Interviewer: A lone tryptophan sits on a strand in this site, near a loop of glycines and serines. The target is the C-type lysozyme inhibitor domain-containing protein of Brucella intermedia.

Its sequence: MKNWVVFLGLIFAASSASAGEINIKLPDDTEVTTNSVLYKCGEKNVSVTYYNAGDISLAELELEDETVIASNVISGSGAKYAGGVYIWWTKGETADLYNLMDDPDQSKPTNCVEQ

The starting design, an 81-residue minibinder: QRRRGRRSEAAERNRENEENIEKRNARPLLKYAEKHGIEVPSKDLDDESWPKVKEFLKLFDPPPEGFKLPSPEVLRERAQQ

Backbone model:
């Protein structure tokens, strides 16, 4: 009488904790560039990473309590970005940060200067 | 100690990226102005014309509500002042 012993292997799915990511497939030959700039906004520092890929322009704002992705929107001068409740508007070495929840009329931005 | 060259390179790249965005925005804004009979300083964005076009495009900067362009009437009033 043949004894057949079946070993049930336990497969442990090891979950690895990793940073979150967003993946967007762009057309072939699209070059993606990044550039990071530190700003002083009053007493606070704001690190901004600019992503450029074809006609796509994004600003990643590292604010005190959150990270915001703001997309480039139409403006006459500089580069204007909108994300969440925020507007980030760069002009040369300076940028204005608007919070539309606190300042719906966009009359009281925080003035920021490249460091 | 922070390297001066790296910060200068990032700032220069930021200037270049910003200007690229400004020129990308210029064409639809100039078309908007022309469509509504507002005289533009140039249709070209070459080195000679660009400073005048850039100054003209500031007429779009005063904030409208949200992300709207100024109405043609408002833009015309700004261009006449």
């Amino acid at each position: 009488m043949k004894n057949w012993v079946v070993f049930l292997g336990l497969i442990f799915a090891a979950s690895s904790a990793s940073a979150g990511e967003i993946n967007i497939k762009l057309p072939d030959d699209t070059e993606v560039t990044t550039n990071s700039v530190l700003y002083k906004c009053g007493e606070k520092n704001v690190s901004v990473t600019y992503y450029n890929a074809g006609d796509i322009s994004l600003a990643e704002l590292e604010l005190e309590d959150e990270t915001v992705i703001a997309s480039n929107v139409i403006s006459g001068s500089g580069a204007k970005y909108a994300g969440g409740v925020y507007i980030w508007w760069t002009k040369g070495e300076t940028a204005d940060l608007y919070n539309l929840m606190d300042d719906p009329d966009q009359s009281k931005p925080t003035n920021c200067v490249e460091q | 100690q922070r390297r001066r060259g790296r910060r200068s390179e990032a700032a220069e790249r930021n200037r270049e990226n910003e200007e690229n965005i400004e020129k990308r925005n210029a064409r639809p804004l100039l078309k908007y102005a022309e469509k509504h009979g507002i005289e533009v300083p140039s249709k070209d964005l070459d080195d000679e014309s660009w400073p005048k076009v850039k100054e003209f495009l500031k007429l779009f900067d005063p904030p409208p509500e949200g992300f709207k362009l100024p109405s043609p009437e408002v833009l015309r009033e700004r261009a006449q002042q």

How do they meet?

Designer: The binder's first helix lies across the target's strands and loops, and its second reaches the tryptophan. All structures and outcomes here come from computation, not from experiment.

Interviewer: Take A11E+R15V, in the binder's first helix. A11 grazes target E114, while R15 forms a salt bridge with it, rests against target G92 and E93, and hydrogen-bonds to the G92 backbone. Does this mutant hold on as well as before?

Designer: No, it is predicted to hold on less well. No reliable pose emerges, but removing a positive charge and adding a negative one beside two target glutamates is plausibly unfavorable.

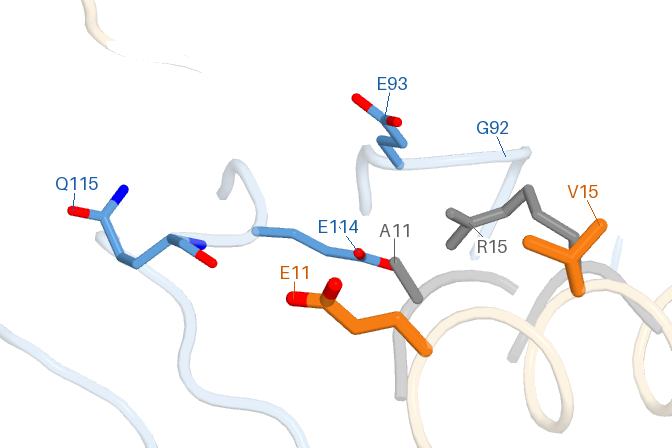
R15V and A11E near target G92, E93 and E114, with old side chains gray, new ones orange and target residues blue. Each close-up shows one of several predicted models, with close polar atoms joined by dashes; some don't hold up in repeat predictions, and the text doesn't count them.

Interviewer: In the first helix, E22 hydrogen-bonds to the backbone of target G78; in the second, F60 brushes target G76. In which direction does E22T+F60N push binding?

Designer: Sharply downward, in the prediction. The binder cannot be placed with confidence, so contacts offer no explanation, and neither mutation can be singled out.

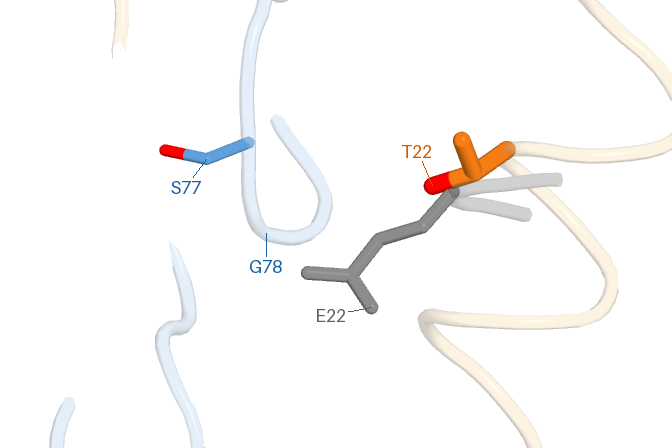
E22T beside target S77 and G78.

Interviewer: Binder E18 lies against target G78 and K91 and hydrogen-bonds to T90 and the G92 backbone. P64, in a binder loop, skims target Q106. Suppose I claim E18Q+P64A binds better. Do you agree?

Designer: I disagree; predicted binding is about equal, so the starting design remains the current lead. Glutamine loses the packing but keeps both hydrogen bonds, suggesting that they matter more than the charge.

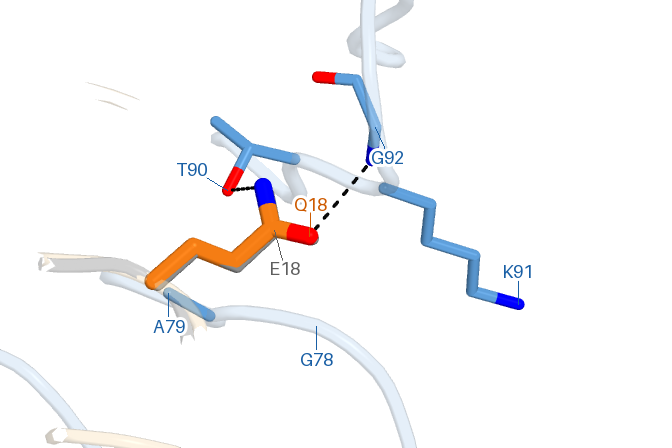
E18Q among target G78, T90, K91 and G92.

Interviewer: First-helix N14 touches target V37 and hydrogen-bonds to Y39 and E114. Were the binder to carry N14Q+P64K, changing that loop proline too, how would it fare?

Designer: It is expected to fare better, and becomes the current lead. Q14 settles against target Y50, and binder N17 gains hydrogen bonds to target N52 and Y81, though binder L69 leaves target I74. K64 stays peripheral. The rearrangement may help, but this pair cannot tell us which mutation is responsible.

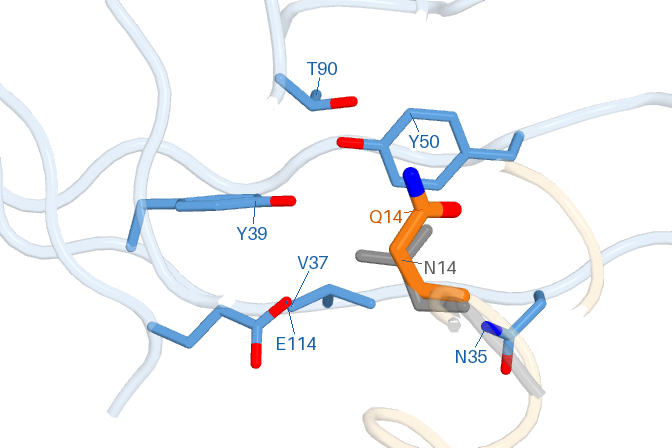
N14Q with target V37, Y39, Y50 and E114.

Interviewer: Explain what R15S+N17F does. It replaces the arginine paired with target E114 and the asparagine making those new bonds.

Designer: It impairs predicted binding. S15 has no lasting contact, and F17 leans on target T33 and N52 without hydrogen bonding. Binder R7 picks up salt bridges to target E93 and E114, apparently too little compensation for the lost polar contacts.

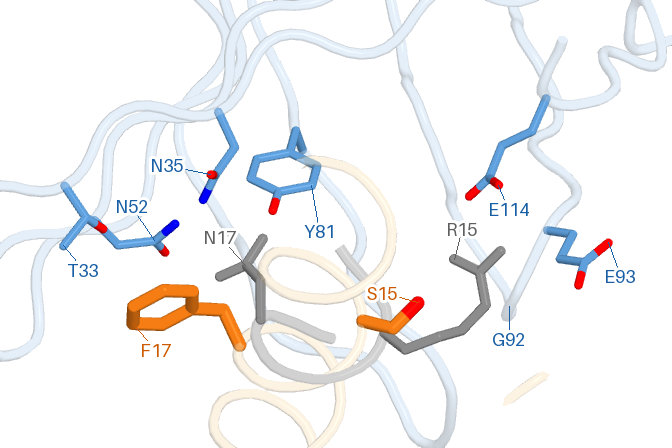
N17F and R15S with target T33, N52, Y81 and E114.

Interviewer: Second-helix D61 hydrogen-bonds to target G76 and S77, rests on the tryptophan, W89, and forms a salt bridge with K91. Does D61K make a weaker binder?

Designer: Yes, weaker in the prediction. K61 finds no stable partner, and binder N25 and L57 lose contacts with target S75 and G76, respectively. A carboxylate probably suits this spot because it can accept hydrogen bonds from the loop while attracting the target's lysine. Another lysine does neither.

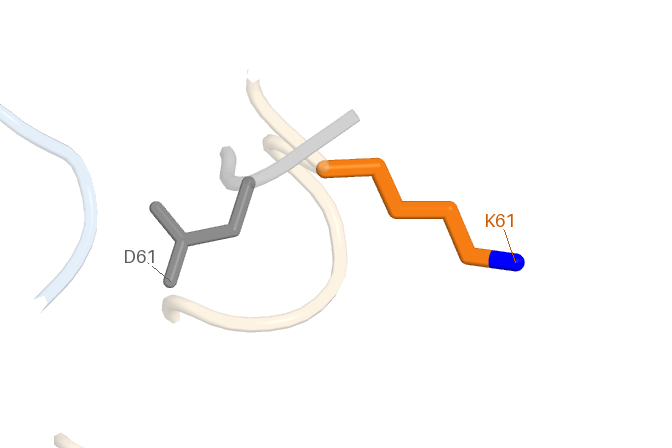
D61K, with the old binder overlaid on the new pose.

Interviewer: R15E+R24Y changes the arginine facing target E114 and another first-helix arginine, which hydrogen-bonds to target S57, N72 and the D55 backbone. Does the mutant hold on as well as the current lead?

Designer: No, its computed hold is weaker. E15 puts negative charge near target E93 and E114, while Y24 still touches target D55 but makes none of those bonds. Repulsion and lost hydrogen bonding could both contribute.

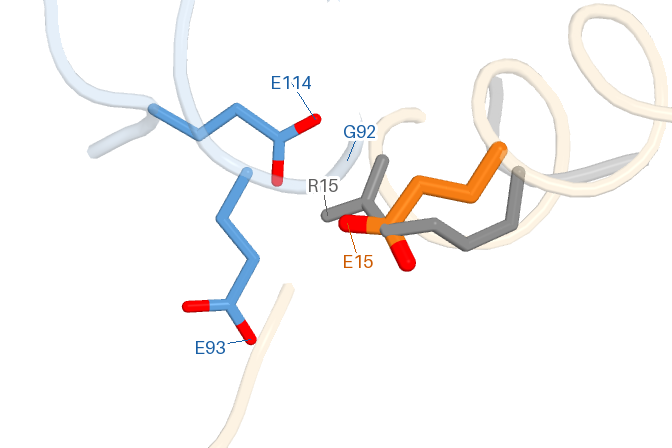
R15E beside target G92, E93 and E114.

Interviewer: First-helix R13 touches and hydrogen-bonds to target N35, and binder R24 has the partners just described. Which way does R13W+R24F push binding?

Designer: Downward, as modelled. W13 lies against target T33 and N35, and F24 against D55, but both positions lose their hydrogen bonds. As with tyrosine at 24, aromatic packing seems a poor substitute on this polar surface.

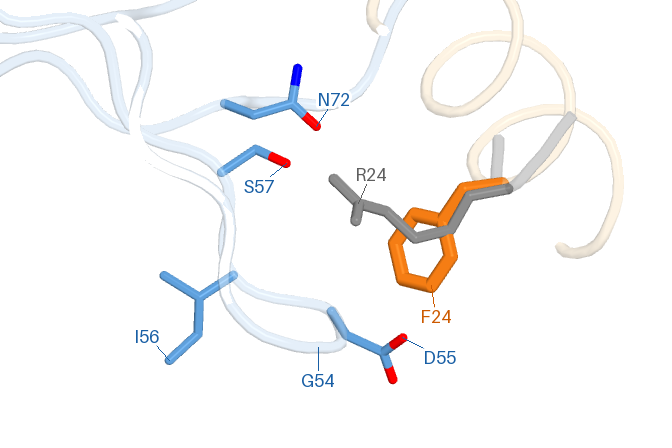
R24F with target D55, S57 and N72.

Interviewer: E18S alone shortens the side chain that bonds to target T90 and G92. Agree or disagree: it beats the current lead?

Designer: Disagree; it is predicted to bind worse. S18 only grazes the target, binder R15 loses its bond to target G92, and binder D61 its salt bridge to target K91. Since glutamine is tolerated here, reach appears to be what serine lacks.

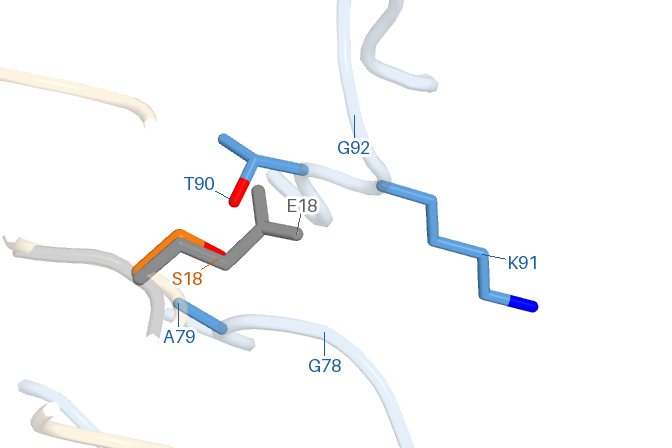
E18S among target G78, A79, T90, K91 and G92.

Interviewer: F67, in the binder's loop, sits against target V73 and K80. How would the binder fare with F67G?

Designer: Likely better, by the prediction, and this mutant becomes the current lead. The G67 backbone hydrogen-bonds to target K80, and binder L69 returns to target I74. Glycine may let the loop settle in a way the bulky ring prevents.

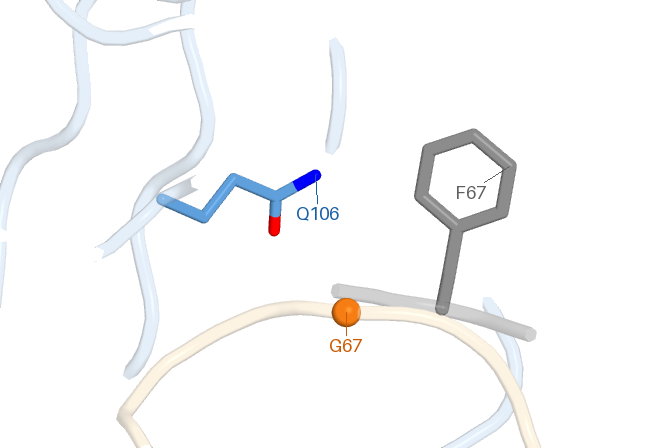
F67G near target Q106, with the old binder overlaid on the new pose.

Interviewer: First-helix E34 has no persistent target contact, and binder K64 just brushes target Q106. What does E34A+K64G do to binding?

Designer: It enhances predicted binding, so both mutations join the current lead. Neither new residue steadily touches the target, so contacts do not explain the gain. An effect on the binder's own shape or flexibility is possible.

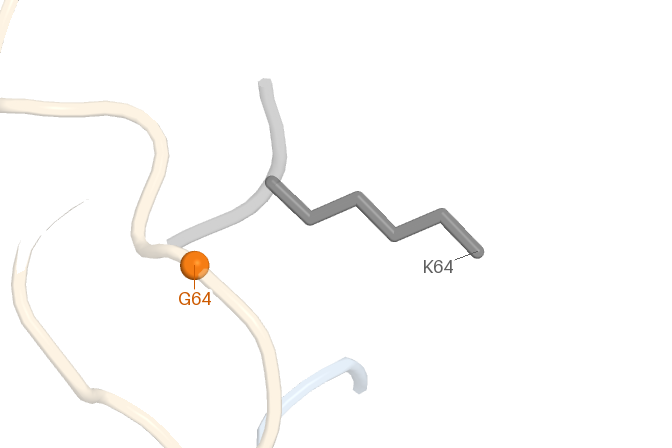
K64G, with the old binder superimposed on the new pose.

Interviewer: First-helix I21 nestles against target S57 and A79, while binder D61 engages target G76, S77, W89 and K91. Does I21R+D61S weaken the binder?

Designer: Yes, it is computed to be weaker. S61 keeps target G76 and W89 but loses S77 and the salt bridge. R21 extends to target N72, while binder R24 trades its bonds to target S57 and N72 for a salt bridge with D55. Either disturbance could be costly.

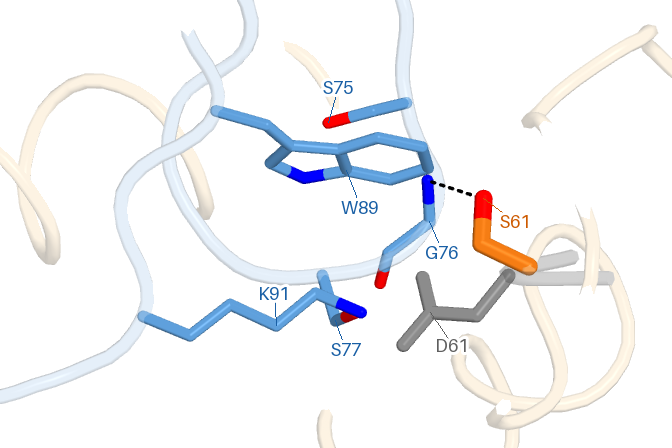
D61S with target G76, S77, W89 and K91.

Interviewer: Q14M+I21F replaces that same isoleucine and the glutamine resting on target Y50. Where does it push binding?

Designer: Far downward, in the prediction. M14 touches target V37, Y50 and T90, and F21 spreads onto N72 and Y81. Yet binder N17 loses its bonds to target N52 and Y81, and binder E18 its bond to target T90. The added hydrophobic bulk may be displacing polar neighbors.

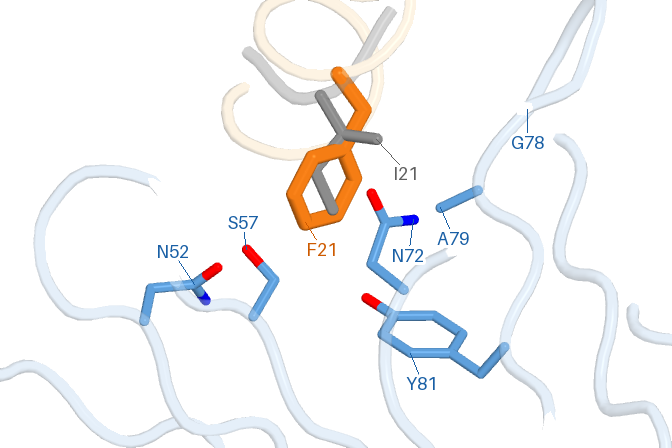
I21F among target S57, N72, A79 and Y81.

Interviewer: Q14N turns the glutamine on target Y50 back into the original asparagine. Does the binder still hold on as well?

Designer: Yes, about as well by the prediction; the current lead keeps Q14. N14 regains target V37, Y39 and E114, while binder N17 loses its bonds to target N52 and Y81. The arrangements seem interchangeable here, which cautions against crediting the earlier gain to N14Q alone.

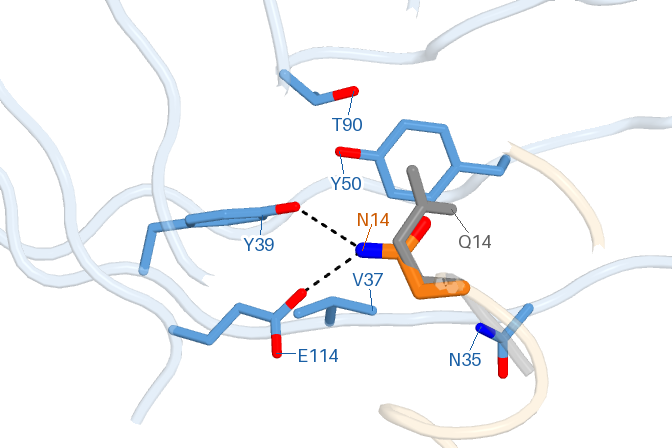
Q14N with target V37, Y39, Y50 and E114.

Interviewer: Binder E22 bonds to the backbone of target G78, and second-helix K58 skims target S77. Say I claim E22R+K58R is a better binder. Do you agree?

Designer: No; modelled binding is about equal, and the current lead stands. R22 touches target G78 without the hydrogen bond, and R58 has no regular partner. Binder L57 and D61 lose target G76, but binder F60 gains it and binder P63 meets target W89, perhaps compensating.

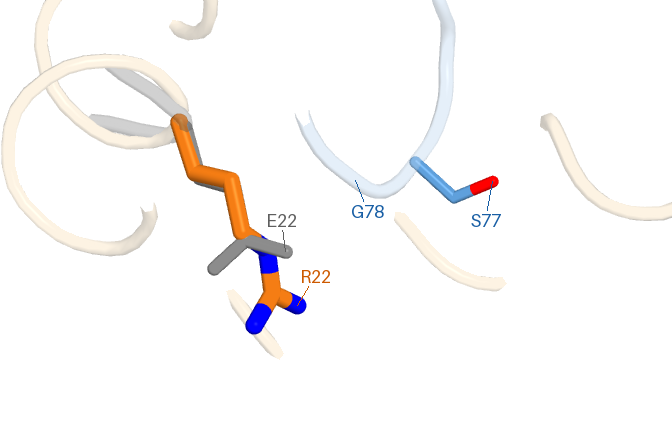
E22R beside target S77 and G78.

Interviewer: First-helix A10 hydrogen-bonds through its backbone to target N35. How would A10S fare?

Designer: It is expected to be on par, and is not carried forward. S10 keeps that bond and adds one to the backbone of target S36. Meanwhile, binder N17 shifts its hydrogen bonding from target N52 and Y81 to N35, so gains and losses may cancel.

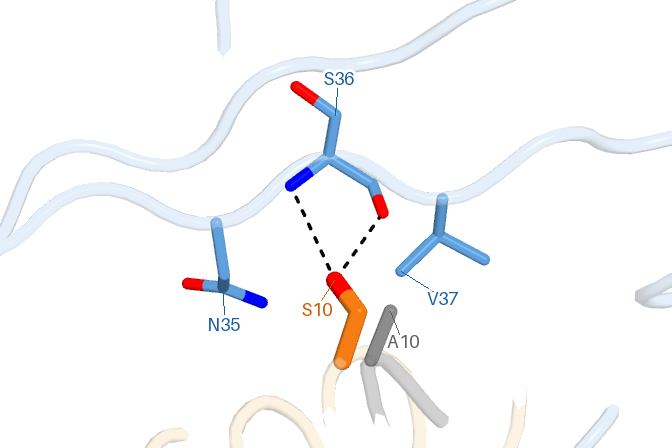
A10S beside target N35, S36 and V37.

Interviewer: Which design is best overall?

Designer: The one carrying N14Q+E34A+P64G+F67G. It is predicted to bind far better than the start, with a confidently modelled interface.

Its sequence: QRRRGRRSEAAERQRENEENIEKRNARPLLKYAAKHGIEVPSKDLDDESWPKVKEFLKLFDPPGEGGKLPSPEVLRERAQQ

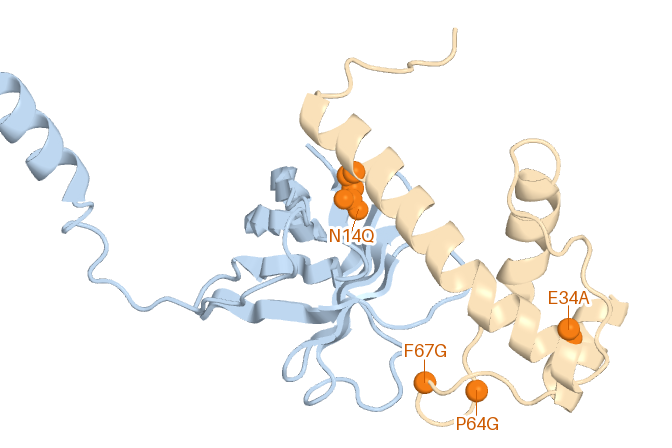
The final complex, with the target pale blue, the binder pale orange and side chains that differ from the start as orange spheres.

Interviewer: What does this target want from a binder?

Designer: Most clearly, the predictions favor aspartate at binder position 61, meeting target G76, S77, W89 and K91, and a long hydrogen-bonding side chain at 18, glutamate or glutamine, reaching target T90 and G92. Paired mutations suggest keeping binder R15 by the target's glutamates, R24 and N17 for hydrogen bonding, and compact, hydrophobic I21 over target S57 and A79.

Binder position 14 accepts asparagine or glutamine, 10 accepts serine, and 22 can take arginine. Glycine is favored at loop position 67, although its bond to target K80 does not persist in the final model, and glycine at 64 is favored together with alanine at 34. The predictions disfavor reversing the charge at 61 and probably 15, shortening 18, and trading the first helix's hydrogen bonds for aromatic bulk.